# Reshaping a nanobody against a lipoprotein

The nanobody covers a patch of β-strands and neighbouring loops on its target, a lipoprotein. The surface mixes hydrophobic side chains with histidines and charged groups, offering both greasy contacts and hydrogen bonds.

Target sequence: MKKLPHLIGYAVVAATAGLIASCGTTVDSSDHTKHESSSAPSTTRTAGTPSAADVLGPPGVVPLTTPQPPAKLIVDPPIPEALAKGQVFIQYRAENLRIEPVFGPEALKVTPRIGHIHVVVDGAPWHWADASGEPVILVGLPPGPHKVEIILADANHHPLDHVTADFVVP

Starting nanobody: ELQLVESGGGLVQAGGSLTVSCAASGFAFSDYFMHWSRQAPGKERELVATISPFGTIYYADTVKGRFTISRDNAKNTLYLQMNSLKPEDTAMYYCARTSLSLPLEVYWGQGTQVTVSG

This is the structural model for those sequences.
């Protein structure tokens, strides 16, 4: 008899950082240790070096002046050439939501909306969060039919949209 | 208060049909994966069917084609329609939910007994 737990191991290998989402503090806690110097948040840079804003432009997570439109998930079919070799590559994007590895109820206050996806393989009782924005990669699936549900969620894991991909691994 | 209350279990003849339901309260039902699991005496609890927040459905091979899971998000109710019942379907049937949040949490109902005679 087949056991669903065996499918889980190889899906995890494909995900980069989704399971590590311990919180948004991973990006910028340079001033979290300090009882000693109470200064305004800052970074150090060399005079004459272009700032991040100079190079990248304004961040995409600036406040909106209007109500946020509904979030939408768009998912491409698995790439045929890779699927023919038993490798599943699924590119996706979100409209009206930025994929960011920031989680929790306080992250719901960020506008424009931020969130991530969850990947469910063949109805496994577990799934993982993926906030990388990179294609979903699944390798090592057994030959035969598979169903993958990709769920778009807000930063507090509320589901917003979904797409299912049905395919056959040769 | 978070509650999952199963009902509709009972005694049924082999080849017959039965629908069990699960009334949910105390949480945003539409945000959760909902499941039916069953446990026969002396056996491990096994997953029977799953339905995602968006209605994507999965069945165990042993029930595929005979059982139908559905949800009514307006009534916060989960259903399992069981057709062509066999004596080996005799078990306690449990409603369960899992969240998208991490770590994953599973909440179980109390169960409803289904007994298939013949």
């Amino acid at each position: 008899m087949k056991k669903l737990p065996h499918l889980i191991g190889y899906a995890v290998v494909a995900a980069t950082a989704g399971l590590i989402a311990s919180c948004g503090t991973t990006v910028d806690s340079s001033d979290h240790t300090k009882h000693e110097s109470s200064s305004a948040p800052s970074t150090t840079r060399t005079a004459g070096t272009p700032s991040a804003a100079d190079v990248l432009g304004p961040p995409g997570v600036v406040p909106l002046t209007t109500p946020q439109p509904p979030a939408k998930l768009i998912v491409d079919p698995p790439i045929p050439e890779a699927l023919a070799k038993g490798q599943v590559f699924i590119q996706y994007r979100a409209e009206n939501l930025r994929i960011e590895p920031v989680f929790g109820p306080e992250a719901l206050k960020v506008t424009p909306r931020i969130g991530h996806i969850h990947v469910v393989v063949d109805g496994a009782p577990w799934h993982w969060a993926d906030a990388s924005g990179e294609p979903v990669i699944l390798v090592g699936l057994p030959p035969g039919p598979h169903k993958v549900e990709i769920i778009l969620a807000d930063a507090n894991h509320h589901p917003l949209d979904h797409v299912t991909a049905d395919f056959v691994v040769p | 208060e978070l509650q999952l209350v199963e009902s509709g279990g009972g005694l049924v003849q082999a080849g017959g049909s039965l629908t069990v339901s699960c009334a949910a309260s105390g949480f945003a039902f539409s945000d959760y994966f909902m499941h039916w699991s069953r446990q026969a005496p002396g056996k491990e609890r096994e997953l029977v069917a799953t339905i995602s927040p968006f209605g994507t459905i999965y069945y165990a091979d042993t029930v595929k084609g005979r059982f139908t899971i559905s949800r009514d998000n307006a009534k916060n109710t989960l259903y399992l329609q069981m057709n062509s019942l066999k004596p080996e379907d005799t078990a306690m049937y449990y409603c369960a939910r899992t969240s998208l949040s991490l770590p994953l949490e599973v909440y179980w109902g109390q169960g409803t007994q289904v007994t298939v005679s013949g």

All structures and outcomes here are computed, not measured, so real binding may differ. Residues are numbered sequentially along each chain, not by an antibody scheme.

At the start, the nanobody's CDR1 loop sets Phe33 against target Val120, His127 and Ile151. CDR2 lays Phe54 along target Pro159 to His162 and hydrogen-bonds to target Glu149, while CDR3 gathers around target His127. Each candidate changes the baseline, the best nanobody so far, and is compared with it.

1. What does Phe29→Ile do in CDR1? Computed binding stays about level, and the baseline stands. Neither the ring nor its branched replacement keeps steady contact with the target, although nearby binder Asp31 loses its contact with target Pro159.

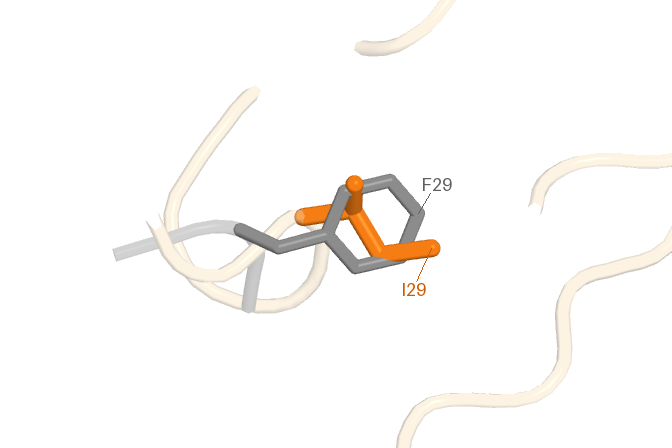
Phe29→Ile, with the old binder laid onto the new pose; in close-ups, old side chains are gray, new ones orange and any target residues blue. The close-ups each come from a single predicted structure, whose polar contacts are dashed; the text follows the consensus of the predictions, so the two can differ.

2. How does Ile57→Thr fare in CDR2? Computed binding goes up, making this the new baseline. Isoleucine has no lasting target contact, and the smaller, polar threonine only grazes target Lys147. The benefit may be indirect, since its neighbour Tyr58 gains a hydrogen bond to target Glu149.

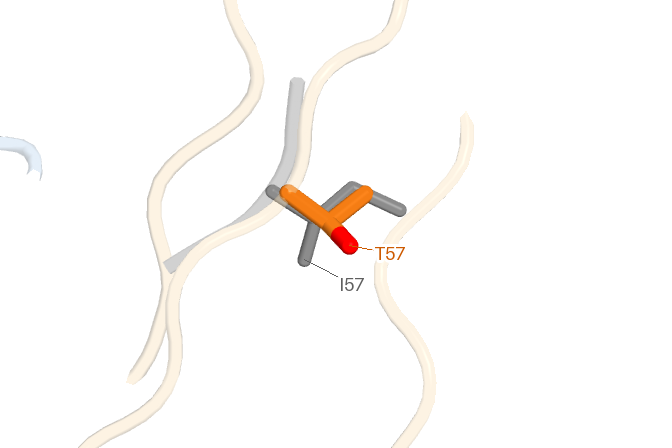
Ile57→Thr in the binder's CDR2.

3. What happens when CDR3 takes Ser99→Gln/Leu100→His/Ser101→Asn/Leu104→Tyr? The predicted effect is negative. Leu100 nestles among target His118, His127, Ile151 and Pro159, whereas His100 leans on target His157 and takes over position 99's backbone hydrogen bond to His127. Asn101 adds a hydrogen bond to His157, but Tyr104 lets go of target Trp126 and His127. Lost packing may outweigh the gains, though no single change can be blamed.

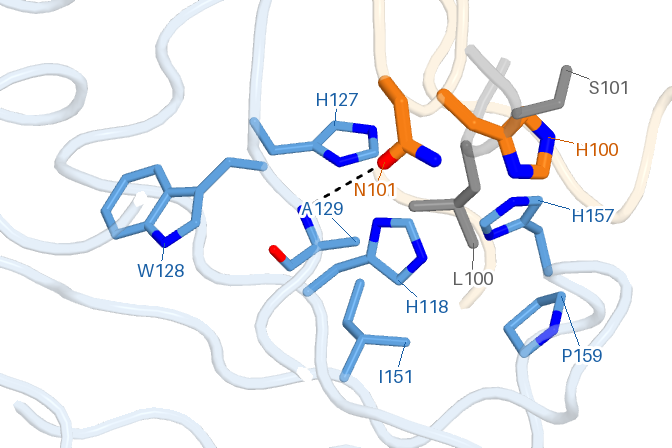
Leu100→His and Ser101→Asn among target His118, His127, Ile151, His157 and Pro159.

4. What follows from Phe54→Leu? Computed binding goes down. Leucine still reaches target Pro159, Asp161 and His162 but misses Ile151 and Leu160, and binder Leu100 loses most of its contacts. New contacts appear elsewhere, yet the broad aromatic ring seems to fill this stretch better.

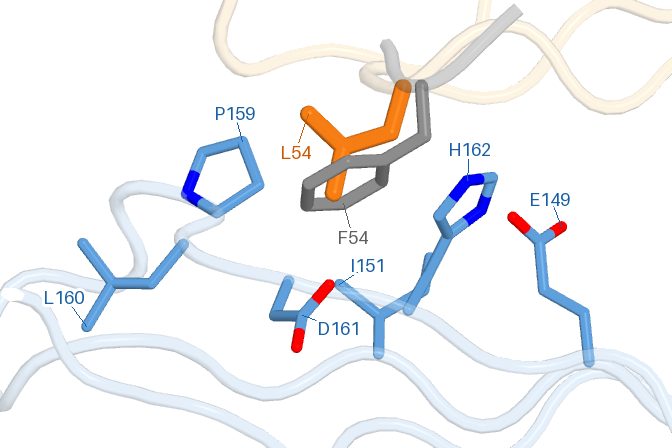
Phe54→Leu beside target Ile151 and Pro159 to His162.

5. How does Ser99→Leu play out? Its predicted effect is negative. The backbone hydrogen bond to target His127 fades to a glancing touch, and binder Leu104 also parts from that histidine. A bulky hydrophobic side chain may disturb how the loop lies.

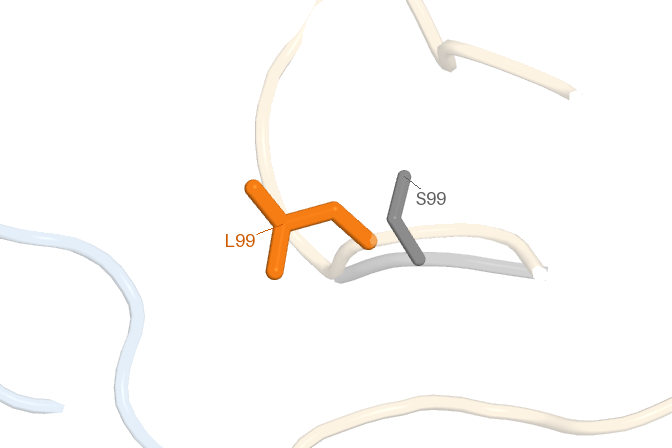
Ser99→Leu in the binder's CDR3.

6. What does Phe29→Ile do with Thr57 in place? This time computed binding goes down. As before, position 29 has no steady target partner, and binder Asp31 slips off target Pro159. The contacts do not explain why the outcomes differ.

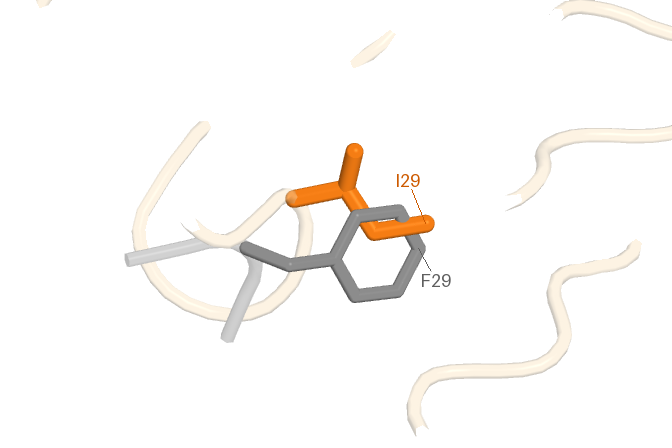
Phe29→Ile in the binder's CDR1.

7. Where does Tyr58→Met lead? Computed binding drops. Methionine preserves the contacts with target Asp122, Gly123 and Lys147, but lacks tyrosine's hydroxyl and loses the hydrogen bond to target Glu149. That loss plausibly outweighs new contacts from binder Leu47 and Thr50 to target Pro125 and Gly123.

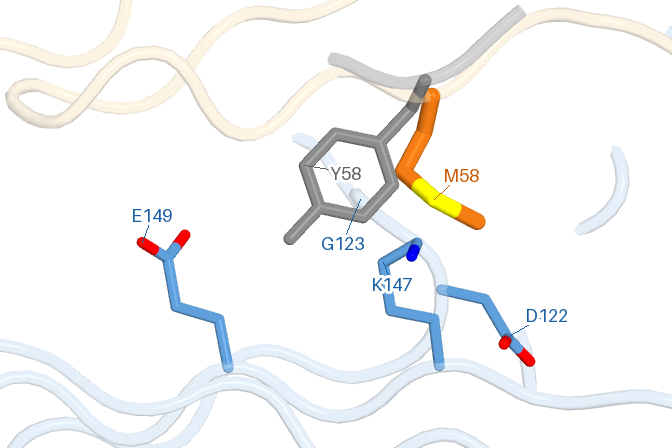
Tyr58→Met with target Asp122, Gly123, Lys147 and Glu149.

8. What about Phe33→Pro? The predicted effect is neutral, so Phe33 stays. Proline gives up target Val120 and Ile151 and merely brushes His127, while binder Tyr58 loses its bond to target Glu149 and binder Leu100 sheds some packing. New hydrogen bonds from binder Thr50 and Thr98 to the target backbone at Gly123 and Pro125 may compensate.

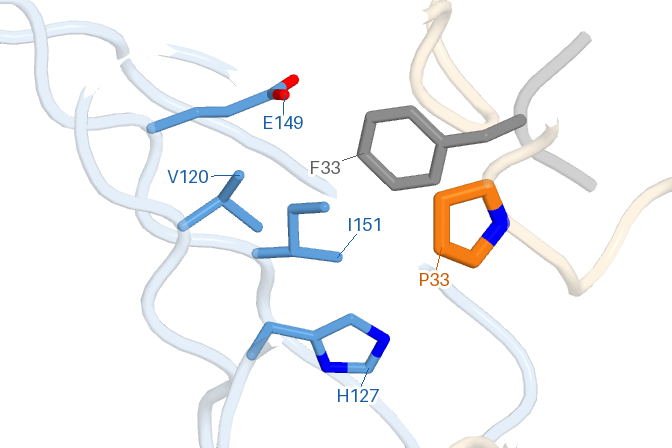
Phe33→Pro near target Val120, His127, Glu149 and Ile151.

9. How does Asp31→Leu/Thr56→Glu/Tyr58→Arg/Ser101→Thr turn out? Computed binding falls steeply, and the nanobody cannot be placed reliably. In the baseline, Thr56 and Tyr58 both hydrogen-bond to target Glu149. Removing their hydroxyls and putting a negative charge near that glutamate is a plausible cause, but the changes are not separated here.

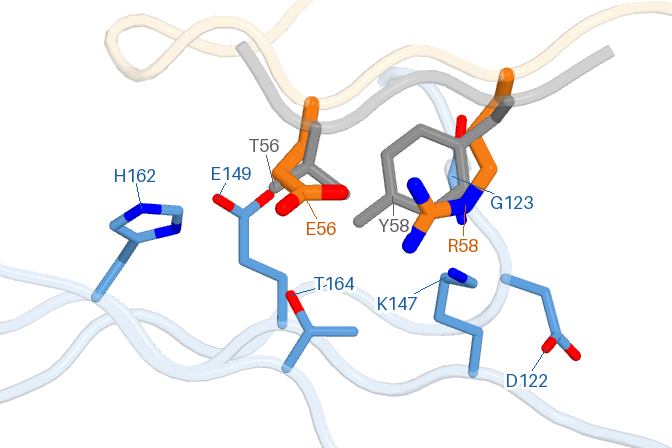
Tyr58→Arg and Thr56→Glu with target Asp122, Lys147, Glu149 and Thr164.

10. What comes of Ser99→Glu? Computed binding hardly moves, and serine is kept. Like leucine, glutamate loses the backbone hydrogen bond to target His127, so that loss alone seems insufficient to explain leucine's result. A polar side chain may be easier to accommodate here.

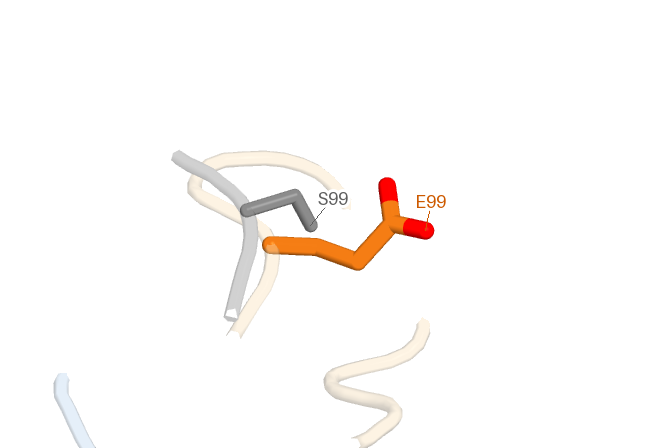
Ser99→Glu, with the old binder laid onto the new pose.

11. And Ser99→Gln on its own? The predicted effect is again neutral, leaving the baseline as it is. Glutamine retains the backbone bond to target His127, although binder Leu104 loses touch with that residue. This suggests that candidate 3's decline involves its other changes.

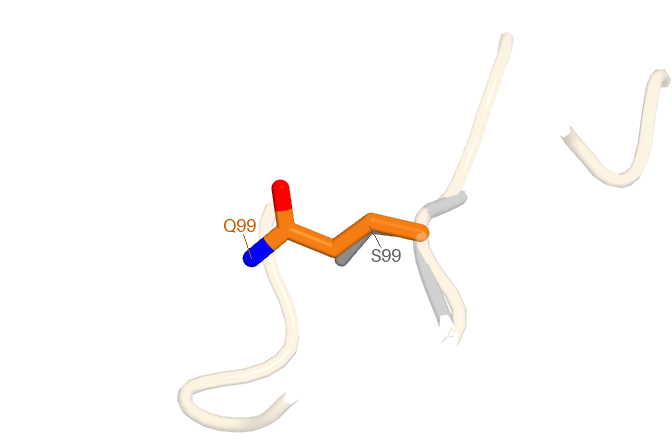
Ser99→Gln in the binder's CDR3.

12. What is the effect of Ser52→Asn/Thr56→Asn/Ser99→Asn/Ser101→Ala? It is predicted to be strongly negative. Both CDR2 asparagines still hydrogen-bond to target Glu149, and Ala101 still meets target His157. However, the nanobody shifts, Asn99 only skims target His127, and binder Tyr58 loses target Lys147 and Glu149. The geometry around the glutamate may matter as much as having donors there.

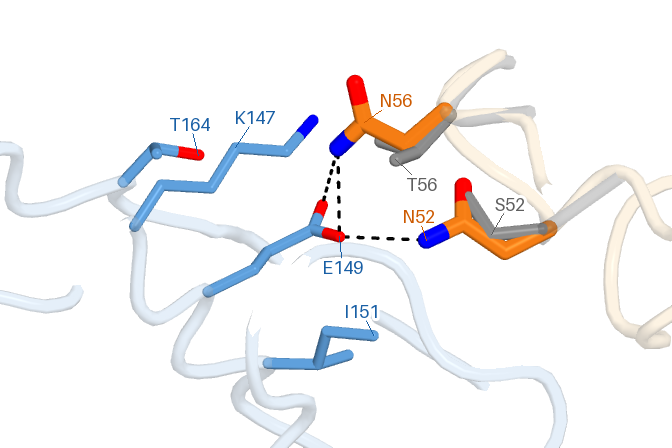
Thr56→Asn and Ser52→Asn near target Lys147, Glu149 and Thr164, with the old binder laid onto the new pose.

13. How does the nanobody respond to Phe54→Thr/Tyr58→Asn/Leu100→Tyr/Leu104→Trp? Computed binding goes down sharply, leaving no dependable model of the complex. CDR2 loses the rings that cover target Pro159 to His162 and Asp122 to Gly123, while CDR3 gains bulk where its leucines meet target His127. Either could contribute.

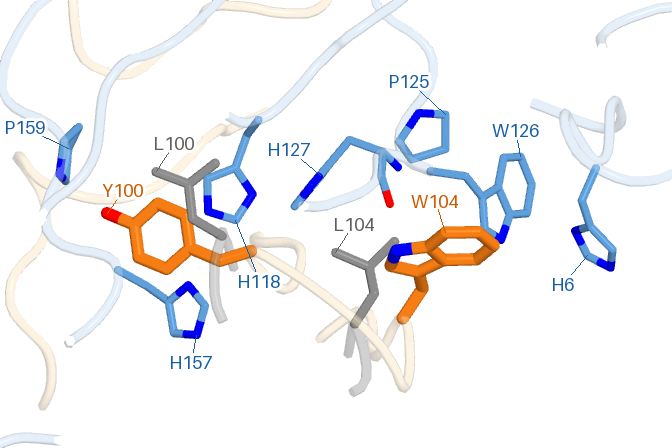
Leu100→Tyr and Leu104→Trp near target His118, Trp126, His127 and Pro159, with the variant laid onto the earlier design's pose.

14. What does Ser30→Met bring? Computed binding is essentially unchanged, and the change is dropped. Serine only just reaches target Pro159, and the longer methionine finds no steady partner, as suits a position at the rim of the interface.

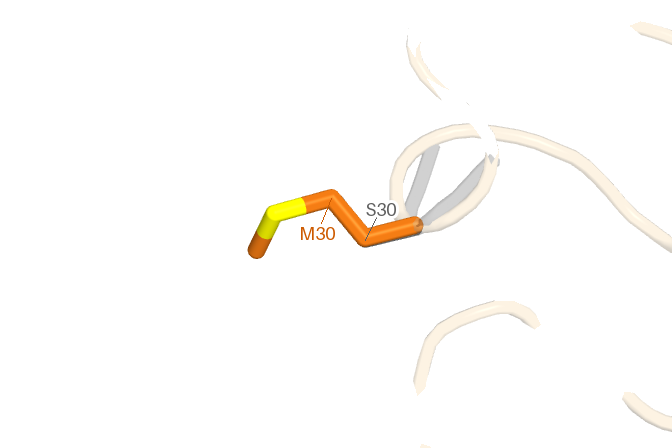
Ser30→Met in the binder's CDR1.

15. What happens with Leu100→Phe? The predicted effect is positive, and this becomes the baseline. Phe100 trades leucine's packing for contact with target His157 and backbone hydrogen bonds to target His118 and His127. Binder Ser99 and Leu104 release His127, but binder Leu102 now pairs with it backbone to backbone, and binder Ser101 moves from His157 to target Trp128. The gain may come from this rearranged loop more than from the ring itself.

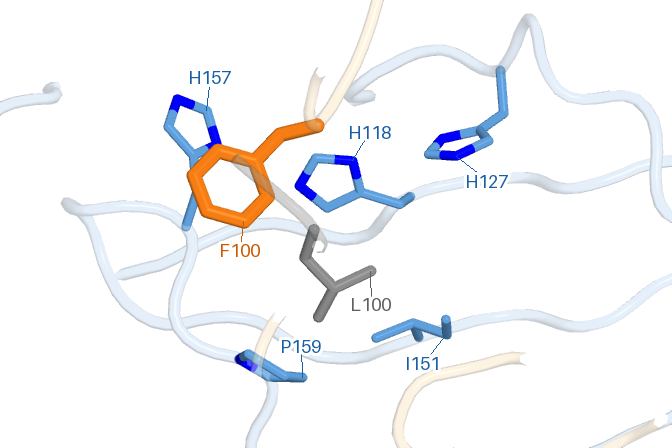
Leu100→Phe among target His118, His127, Ile151, His157 and Pro159.

16. Where does Asp31→Ser/Ser52→Gln/Phe54→Leu/Leu102→Asn take the design? Computed binding goes far down, with no trustworthy placement on the target. All four original residues make contacts: Asp31 with target His158 and Pro159, Ser52 with target Glu149, Phe54 around target Ile151, and Leu102 with target Trp126 and His127. Phe54→Leu is unfavorable alone in candidate 4, but its share here is unknown.

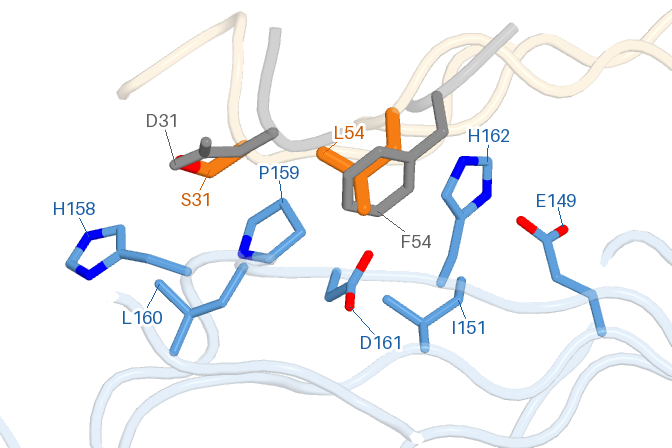
Phe54→Leu and Asp31→Ser beside target Ile151 and His158 to His162.

17. How does Tyr32→Asn/Phe33→Leu/Phe100→Leu/Leu104→Tyr fare? Computed binding goes up, and the changes are kept. The nanobody shifts, and Tyr104 lies against target His118, His127 and Ala129, in place of leucine's contacts with target Leu4, Pro125 and Trp126. The restored Leu100 meets target His118, His127 and Pro159 and makes a backbone hydrogen bond to His157. Leu33 keeps only target Val120, and position 32 stays out of steady contact. As with Pro33, binder Thr50 and Thr98 bond to the target backbone while binder Tyr58 loses its hydrogen bond, hinting that a smaller residue at 33 permits a different seating. No one change can claim the gain.

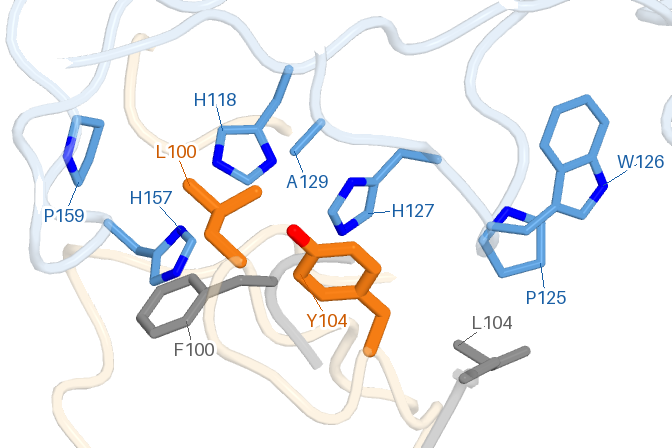
Phe100→Leu and Leu104→Tyr with target His118, His127, Ala129, His157 and Pro159.

Candidate 17 is the best overall, with computed binding far above the start. Its net changes are Tyr32→Asn/Phe33→Leu/Ile57→Thr/Leu104→Tyr, and its interface is predicted with confidence.

Final nanobody: ELQLVESGGGLVQAGGSLTVSCAASGFAFSDNLMHWSRQAPGKERELVATISPFGTTYYADTVKGRFTISRDNAKNTLYLQMNSLKPEDTAMYYCARTSLSLPYEVYWGQGTQVTVSG

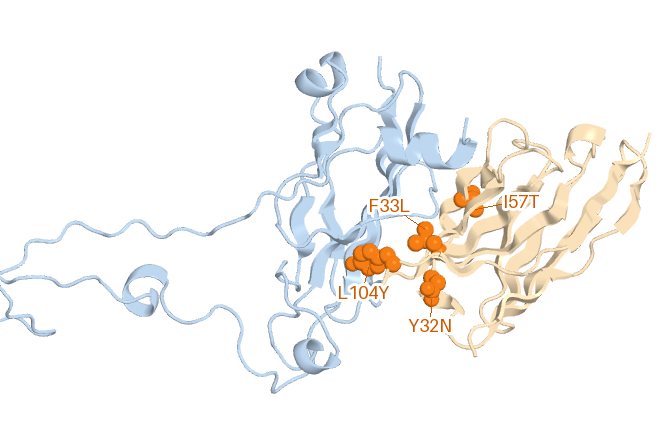
The final complex, with the target pale blue, the binder pale orange and side chains that differ from the start as orange spheres.

For this target, the predictions favor a CDR2 with an aromatic ring at 54, spanning target Ile151 and Pro159 to His162, and small hydroxyl side chains at 52 and 56 for target Glu149. They prefer threonine to isoleucine at 57, and tyrosine to methionine at 58, over target Asp122 and Gly123, although the final design does without that tyrosine's hydrogen bond.

In CDR3, they favor hydrophobic or aromatic residues at 100 and 104 around target His118 and His127. These seem best chosen with their surroundings: Leu100 and Tyr104 do well alongside Asn32 and Leu33, with binder Thr50 and Thr98 holding the target backbone, whereas Tyr104 finds no partner in candidate 3. Position 99 tolerates serine, glutamate or glutamine, and the changes tried at 29 and 30 offer nothing. The predictions argue against leucine at 99, shrinking Phe54, and combinations that replace the hydroxyl-bearing residues around target Glu149.